# Substitutions in a nanobody against bacterial ThiS

The starting design was a 121-residue nanobody modelled against ThiS, a bacterial thiamine biosynthesis protein.

Target sequence: MDFRFSRPYKTQVISIRLNGEWQKISETTHLAQLISELRVDIQKVAVAKNLEVVLRSELGNTRMQDGDEIEIFHAVGGG

Starting nanobody: EVQLVESGGGTVQPGGSLRLSCEVSGTLDNILSAGWDRQAPGKQRELVATINVLGMTSYADSVKGRFAISRDKDKNTVYLEMNNLKPEDTAVYYCDVRYFNDEYPRTQTSWGQGTQVTVSS

Co-folded model of the target and the binder:
């Protein structure tokens, strides 16, 4: 880990594991914004953070931390 | 800064095929998604196809089954394979990418200049 990220001006860059692949994002990015940047219809997917499903209503208020595992998958019928 | 260069446009007969390329230069380890739009004369710009870092794709109904979007991560290039082209596919095609820049930790969008596709007899 490069400790330069601990400087006072902090780049605020974190790494998350998104569907098994590491991606860099801003620590201020909420899950809804991530889904928007992935160009996925938010109504057609489910999102889990660290193996816990995040309610669709909470996606806009759910931030991520360095090392978080994020899974995005198609929502199955009945939901 | 990321720059995009589209190529592969041209004139073909109906039923023909073209492959568009969008070469992305700069720091590209963090492309979140890419897409192709098109704009025909006198019409609004419309989405044609998208692909994201997860491999999820989407297509406009008018091109499903005929167009295929893909990317080559090693070459930082996004492709649009266009088959069975029709006159209504005539348009300027634009690519775009949404990416993360390590220097400024926010998602950014870059657009290409466009490449002309003309389908006529």
């Amino acid at each position: 880990m490069d400790f330069r990220f601990s400087r006072p001006y902090k780049t605020q860059v974190i790494s998350i594991r998104l569907n098994g692949e590491w991606q860099k994002i801003s620590e201020t990015t909420h899950l809804a914004q991530l889904i928007s940047e992935l160009r996925v219809d938010i109504q057609k997917v489910a999102v889990a953070k660290n193996l816990e499903v995040v309610l669709r209503s909470e996606l806009g208020n759910t931030r991520m931390q360095d090392g978080d595992e994020i899974e995005i998958f198609h929502a199955v019928g009945g939901g | 800064e990321v720059q995009l260069v589209e190529s592969g446009g041209g004139t073909v007969q109906p039923g023909g095929s073209l492959r568009l390329s969008c070469e992305v230069s700069g720091t590209l380890d963090n492309i979140l998604s890419a897409g192709w739009d098109r704009q025909a004369p006198g019409k609004q710009r419309e989405l044609v196809a998208t692909i994201n870092v997860l491999g999820m794709t989407s297509y406009a109904d008018s091109v499903k089954g005929r167009f295929a979007i893909s990317r080559d991560k090693d070459k930082n290039t996004v492709y649009l394979e266009m088959n069975n082209l029709k006159p209504e596919d005539t348009a300027v095609y634009y690519c775009d990418v949404r990416y993360f820049n390590d220097e400024y930790p926010r998602t950014q969008t870059s657009w290409g200049q466009g490449t002309q596709v003309t389908v006529s007899s």

Numbering runs sequentially along each chain and follows no antibody scheme. Every structure here was computed, and each verdict comes from prediction rather than measured affinity.

All three binder loops met the target. In CDR1, S33 hydrogen-bonded to target R39 and the backbone of helical E37. In CDR2, N52 bonded to the backbone of target L38, while L54 lay against target L18, N19 and I72. In CDR3, F100 covered target V13 and K24 through S26, and D96, R98 and D102 formed salt bridges with target R39, E37 and K24, respectively.

Each mutant was built from and compared with the incumbent, the best design so far.

## S33→D + N52→M

S33→D + N52→M was predicted to weaken binding severely. The mutant had no reliable pose. Both original residues had hydrogen-bonded to the target backbone, at E37 and L38. Methionine lacks asparagine's amide, and aspartate cannot donate a bond as serine does, so either could have been responsible.

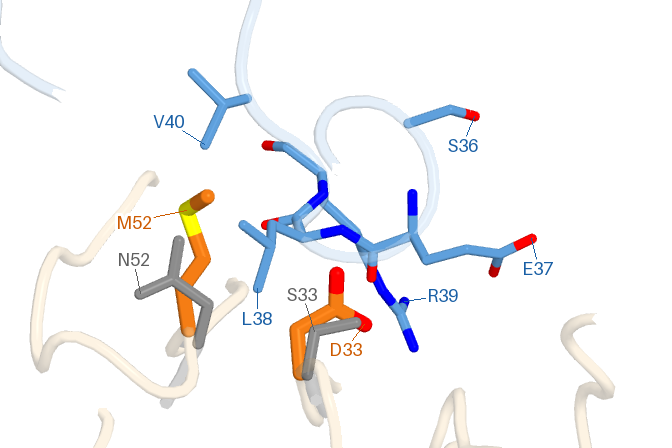
S33→D + N52→M overlaid on the earlier pose near target E37, L38 and R39, with old side chains gray, new ones orange and target residues blue. In every panel, a dashed line is a polar contact in that particular model; the text follows the consensus of the predictions, so the two can differ.

## L54→Y

L54→Y made a much poorer predicted binder. Leucine had rested on target L18, N19 and I72, whereas the tyrosine mutant could not be placed with confidence. A rigid ring with a polar tip may have fitted this largely greasy patch badly.

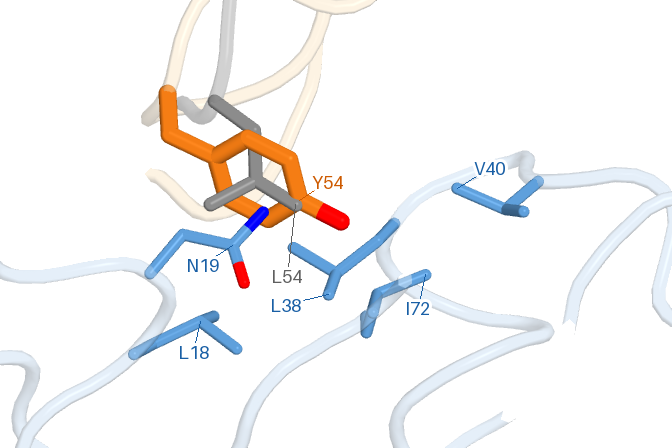
L54→Y beside target L18, N19 and I72.

## L54→W

L54→W was expected to hurt badly. Tryptophan still touched target L18 and I72, trading N19 for L38 and V40. Reaching more hydrophobic residues did not help, which suggests that shape mattered here as well as greasiness.

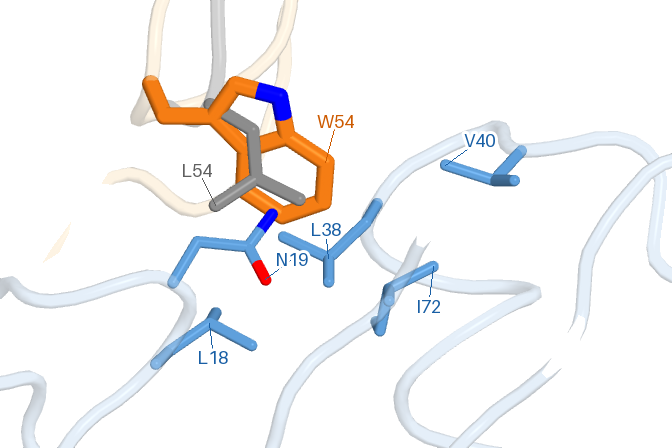
L54→W among target L18, N19, L38, V40 and I72.

## D29→L

D29→L left predicted binding about the same. Neither side chain at this CDR1 position held a steady contact with the target, although binder L32 settled against target E37. The starting design remained the incumbent.

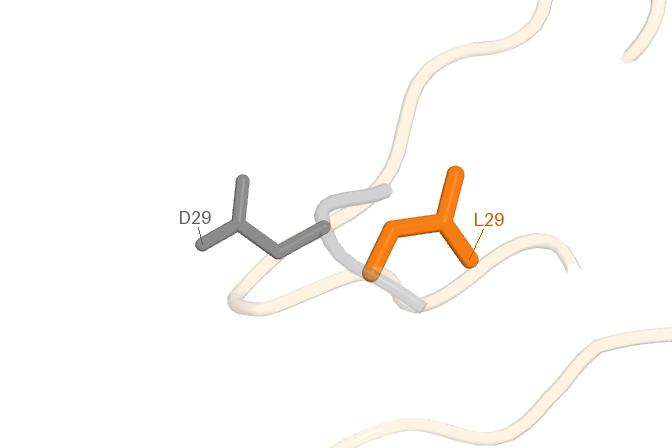
D29→L, with the old binder overlaid on the new pose and no target residue near enough to draw.

## S33→E

With S33→E, the nanobody was predicted to bind far more weakly, and no dependable pose emerged. Glutamate might have seemed a natural partner for target R39, but it removed the hydroxyl and brought a longer, negative side chain near target E37. Serine's small size and hydrogen bonding probably suited the spot better.

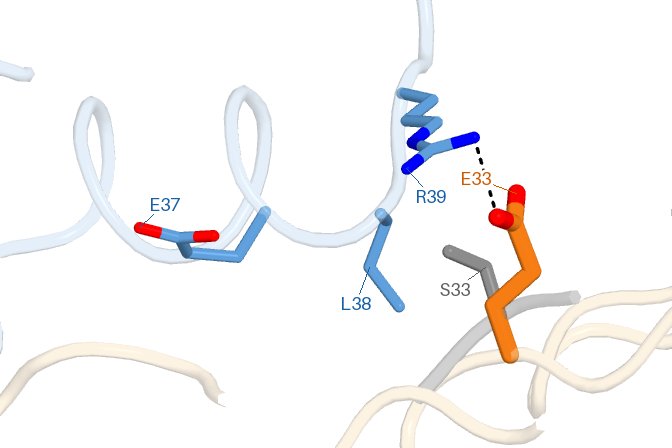
S33→E next to target E37, L38 and R39.

## L54→D

L54→D was a far poorer predicted binder. It had no convincing pose to compare with leucine's. Placing a carboxylate against target L18 and I72 would likely cost hydration while giving up hydrophobic packing.

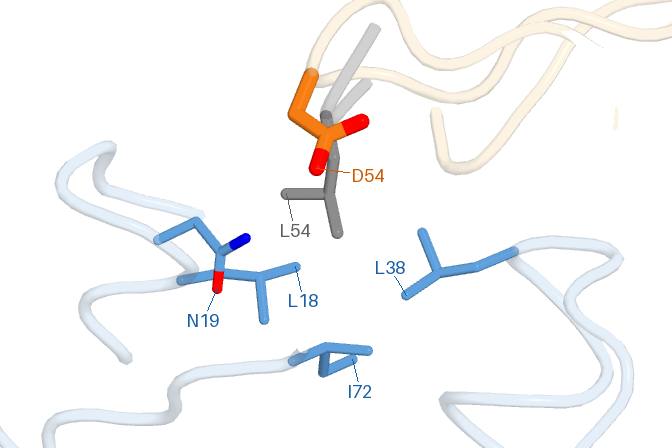
L54→D overlaid on the earlier pose near target L18, N19 and I72.

## S33→R + A34→L

S33→R + A34→L was expected to hurt. Arginine kept the bond to target E37's backbone and added a salt bridge to its side chain, but lost serine's bond to target R39 and put a positive charge beside it. Binder A34 had only grazed R39, and leucine there made no lasting contact.

Binder L47 now touched target R39, but binder D96 lost its salt bridge to that arginine, and binder P105 lost its backbone bond to target S26. Disruption around R39 was a plausible cause, though the substitutions could not be separated.

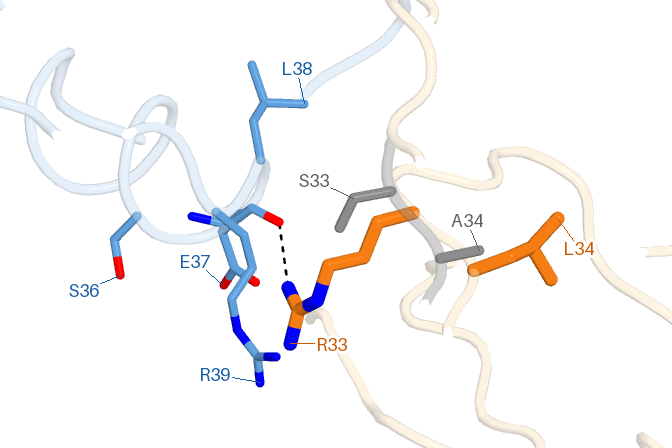
S33→R + A34→L near target S36, E37, L38 and R39.

## S33→H + F100→L

Predicted binding weakened sharply with S33→H + F100→L, and the pose became uncertain. Histidine put a ring where serine had fitted against target E37 through R39, while leucine removed the ring covering target V13 and K24 through S26. The earlier results at position 33 made histidine a suspect, without clearing leucine.

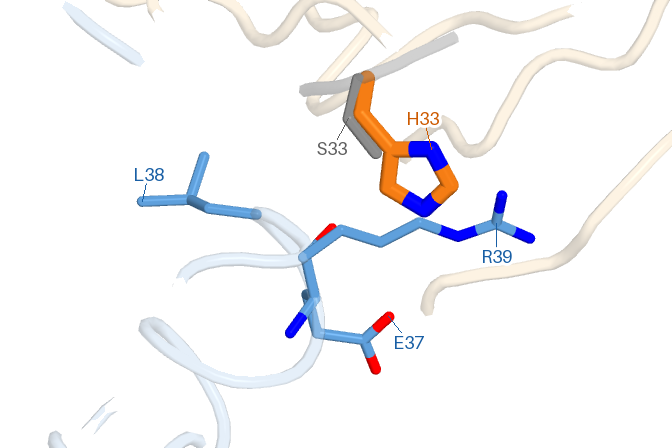
S33→H beside target E37, L38 and R39.

## L32→F + L54→K + T107→I

L32→F + L54→K + T107→I was predicted to bind much more weakly. Binder L32 had brushed target Q23, E37 and L38, and binder T107 had rested on E37. Lysine brought a charge to the hydrophobic patch under binder L54, which may have been enough to explain the result, but no trustworthy pose was available to apportion blame.

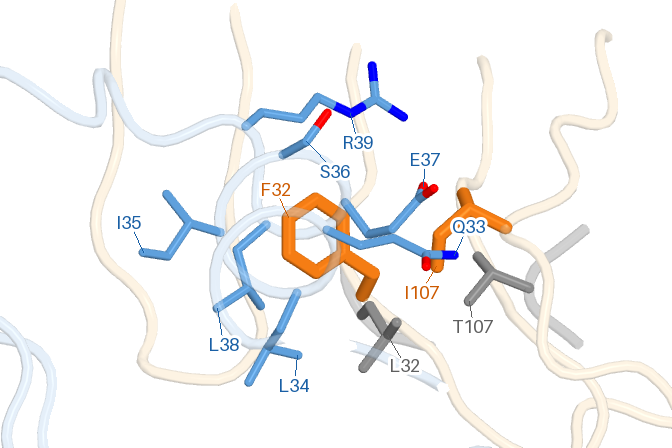
L32→F and T107→I overlaid on the earlier pose near target L34, E37 and L38.

## R98→K + D102→E

R98→K + D102→E was predicted to strengthen binding and became the incumbent. Lysine still lay against target E37 and R39, but gave up arginine's salt bridge to E37 and its bond to the target S36 backbone. It also avoided the close approach of like charges at R39.

Glutamate, one carbon longer than aspartate, kept the salt bridge to target K24 and reached target V13. Both substitutions preserved charge while altering geometry, and neither could be credited alone.

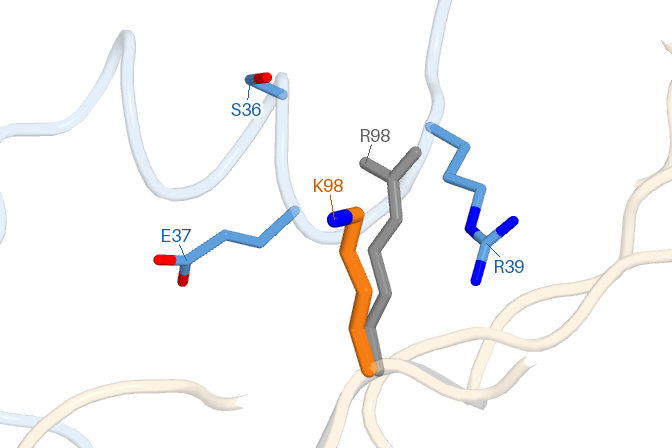
R98→K beside target S36, E37 and R39.

## D29→E

D29→E gave a poorer predicted binder. In the new incumbent, binder D29 formed a salt bridge with target K24, and glutamate kept it. The contacts therefore did not explain the decline.

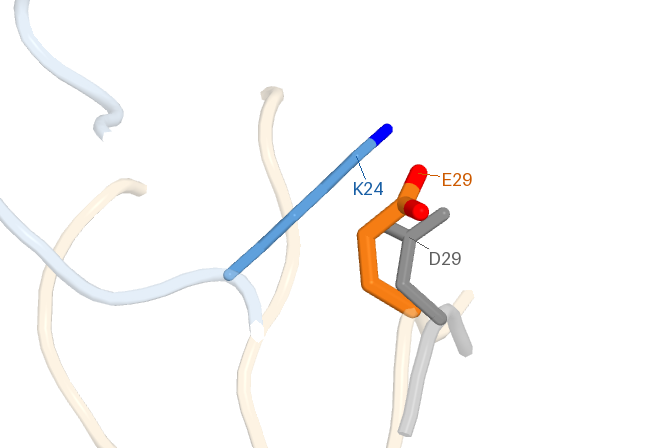
D29→E next to target K24.

## D29→Y

D29→Y was expected neither to help nor to hurt appreciably, and it was not kept. Tyrosine lost the bridge to target K24 and found no steady partner. Binder P105 gained packing on target V13 and S26, while binder N30 lost a bond to target Q23, and binder L54 and M56 lost touch with target I72. These shifts may have balanced out, and the bridge from position 29 appeared dispensable.

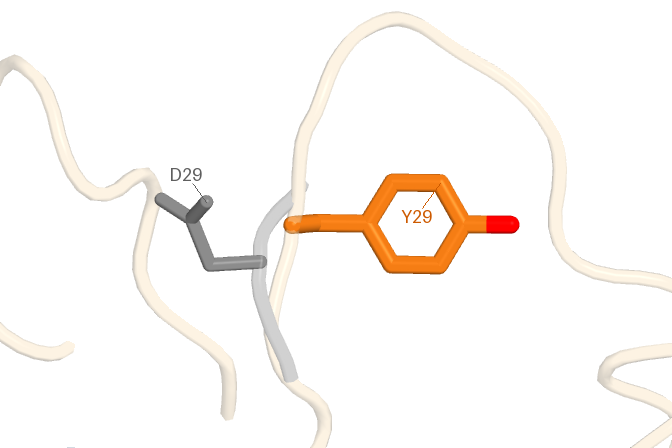
D29→Y, with the old binder overlaid on the new pose and no target residue within drawing range.

## L32→V + D96→Q + F100→P

L32→V + D96→Q + F100→P was expected to hurt severely. No credible pose remained. Valine shortened a side chain touching target E37, glutamine removed the charge paired with target R39, and proline replaced an aromatic contact while constraining the CDR3 backbone. Any of these could have contributed.

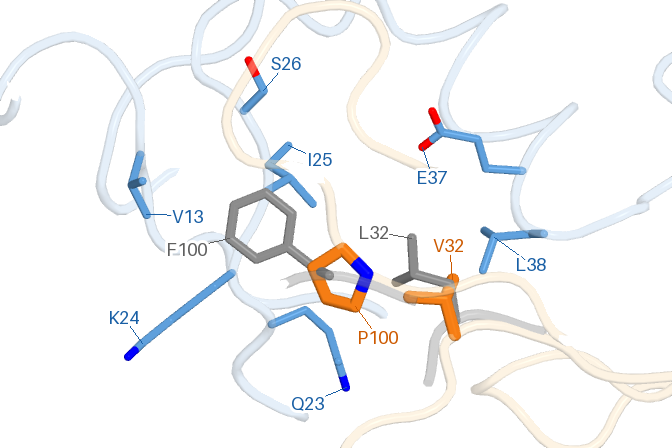
F100→P and L32→V overlaid on the earlier pose near target V13, K24, I25 and E37.

## N52→E + L54→M + R106→N

N52→E + L54→M + R106→N produced a much poorer predicted binder, with no well-defined pose. Glutamate could not donate asparagine's bond to the target L38 backbone, and methionine replaced leucine's branched shape against target L18 and I72. Binder R106 had made no consistent target contact, so the CDR2 substitutions seemed the likelier causes.

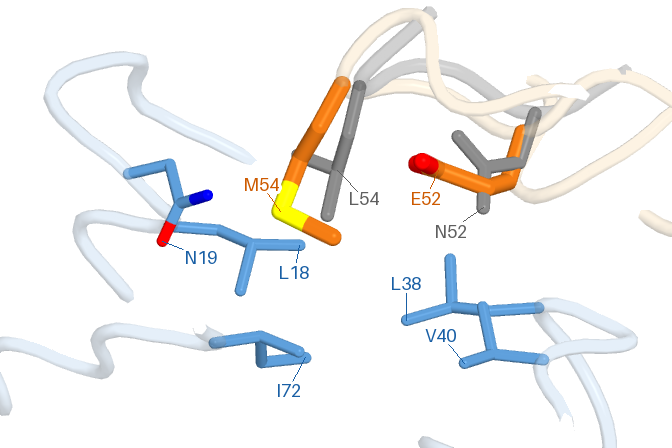
L54→M and N52→E near target L18, L38, V40 and I72.

## L32→F

L32→F was predicted to bind more tightly and took over as incumbent. Leucine had rested only on target E37, while phenylalanine also reached target I25, L34 and L38. The ring probably filled hydrophobic space between the target's strand and helix. Binder N30 gained a bond to the target K24 backbone, and binder V53 left target Q23.

The same substitution had appeared in the much poorer triple mutant with L54→K + T107→I. That decline probably came from its companions, although the background also differed.

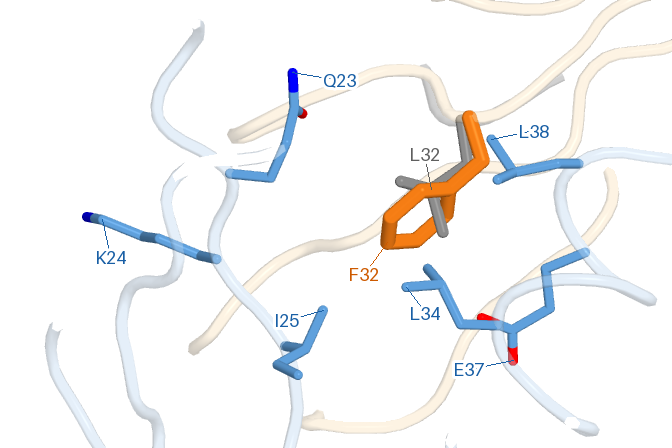
L32→F among target I25, L34, E37 and L38.

## K98→R + F100→V + P105→A

K98→R + F100→V + P105→A made a better predicted binder, and all three substitutions were kept. The restored arginine regained its bond to the target S36 backbone and its proximity to target R39's positive charge, but not its salt bridge to target E37. Valine stayed on target K24 and I25 while releasing V13 and S26. Alanine kept proline's contact with target T11, added Q12 and bonded through its backbone to S26.

Binder I31 and F32 picked up contacts with target Q23. Binder N30 exchanged its bond to target K24 for packing, and binder T107 lost a bond to target E37. Smaller side chains may have let CDR3 settle differently, but no single substitution could claim the gain.

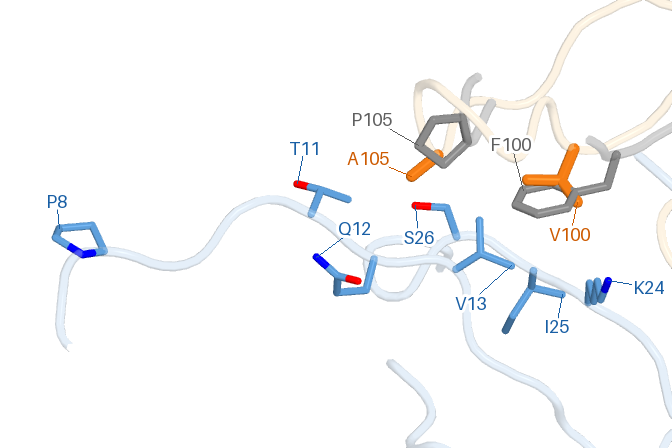
F100→V and P105→A near target T11, Q12, K24, I25 and S26.

## The final design

That mutant was the best overall, a far better predicted binder than the start, with a confidently modelled interface. Since position 98 had returned to arginine, its net changes were L32→F + F100→V + D102→E + P105→A.

Final nanobody: EVQLVESGGGTVQPGGSLRLSCEVSGTLDNIFSAGWDRQAPGKQRELVATINVLGMTSYADSVKGRFAISRDKDKNTVYLEMNNLKPEDTAVYYCDVRYVNEEYARTQTSWGQGTQVTVSS

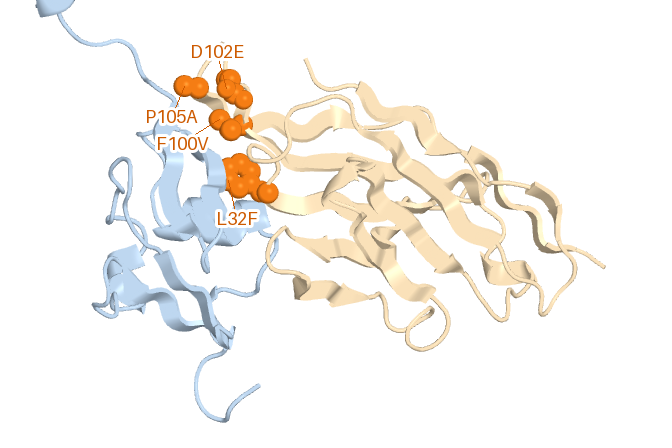
The final complex, with the target pale blue, the binder pale orange and side chains that differ from the start as orange spheres.

## What ThiS wants from a binder

The predictions favored keeping small, hydrogen-bonding S33 and N52 against target E37 through R39, with binder D96 supplying a negative charge for R39. The evidence for N52 and D96 came only from contacts and combined mutants. They also favored leucine at binder position 54 on target L18 and I72, and phenylalanine at position 32 against target I25 and L34, the only gain isolated by a single substitution.

In CDR3, the favored combination was a positive residue at 98 near the target helix, compact V100 and A105 along target K24 through S26 and T11, and E102 pairing with target K24.

The predictions argued against larger or charged side chains at binder position 33, aromatic or charged ones at 54, and glutamate at 29, although that position tolerated leucine and tyrosine.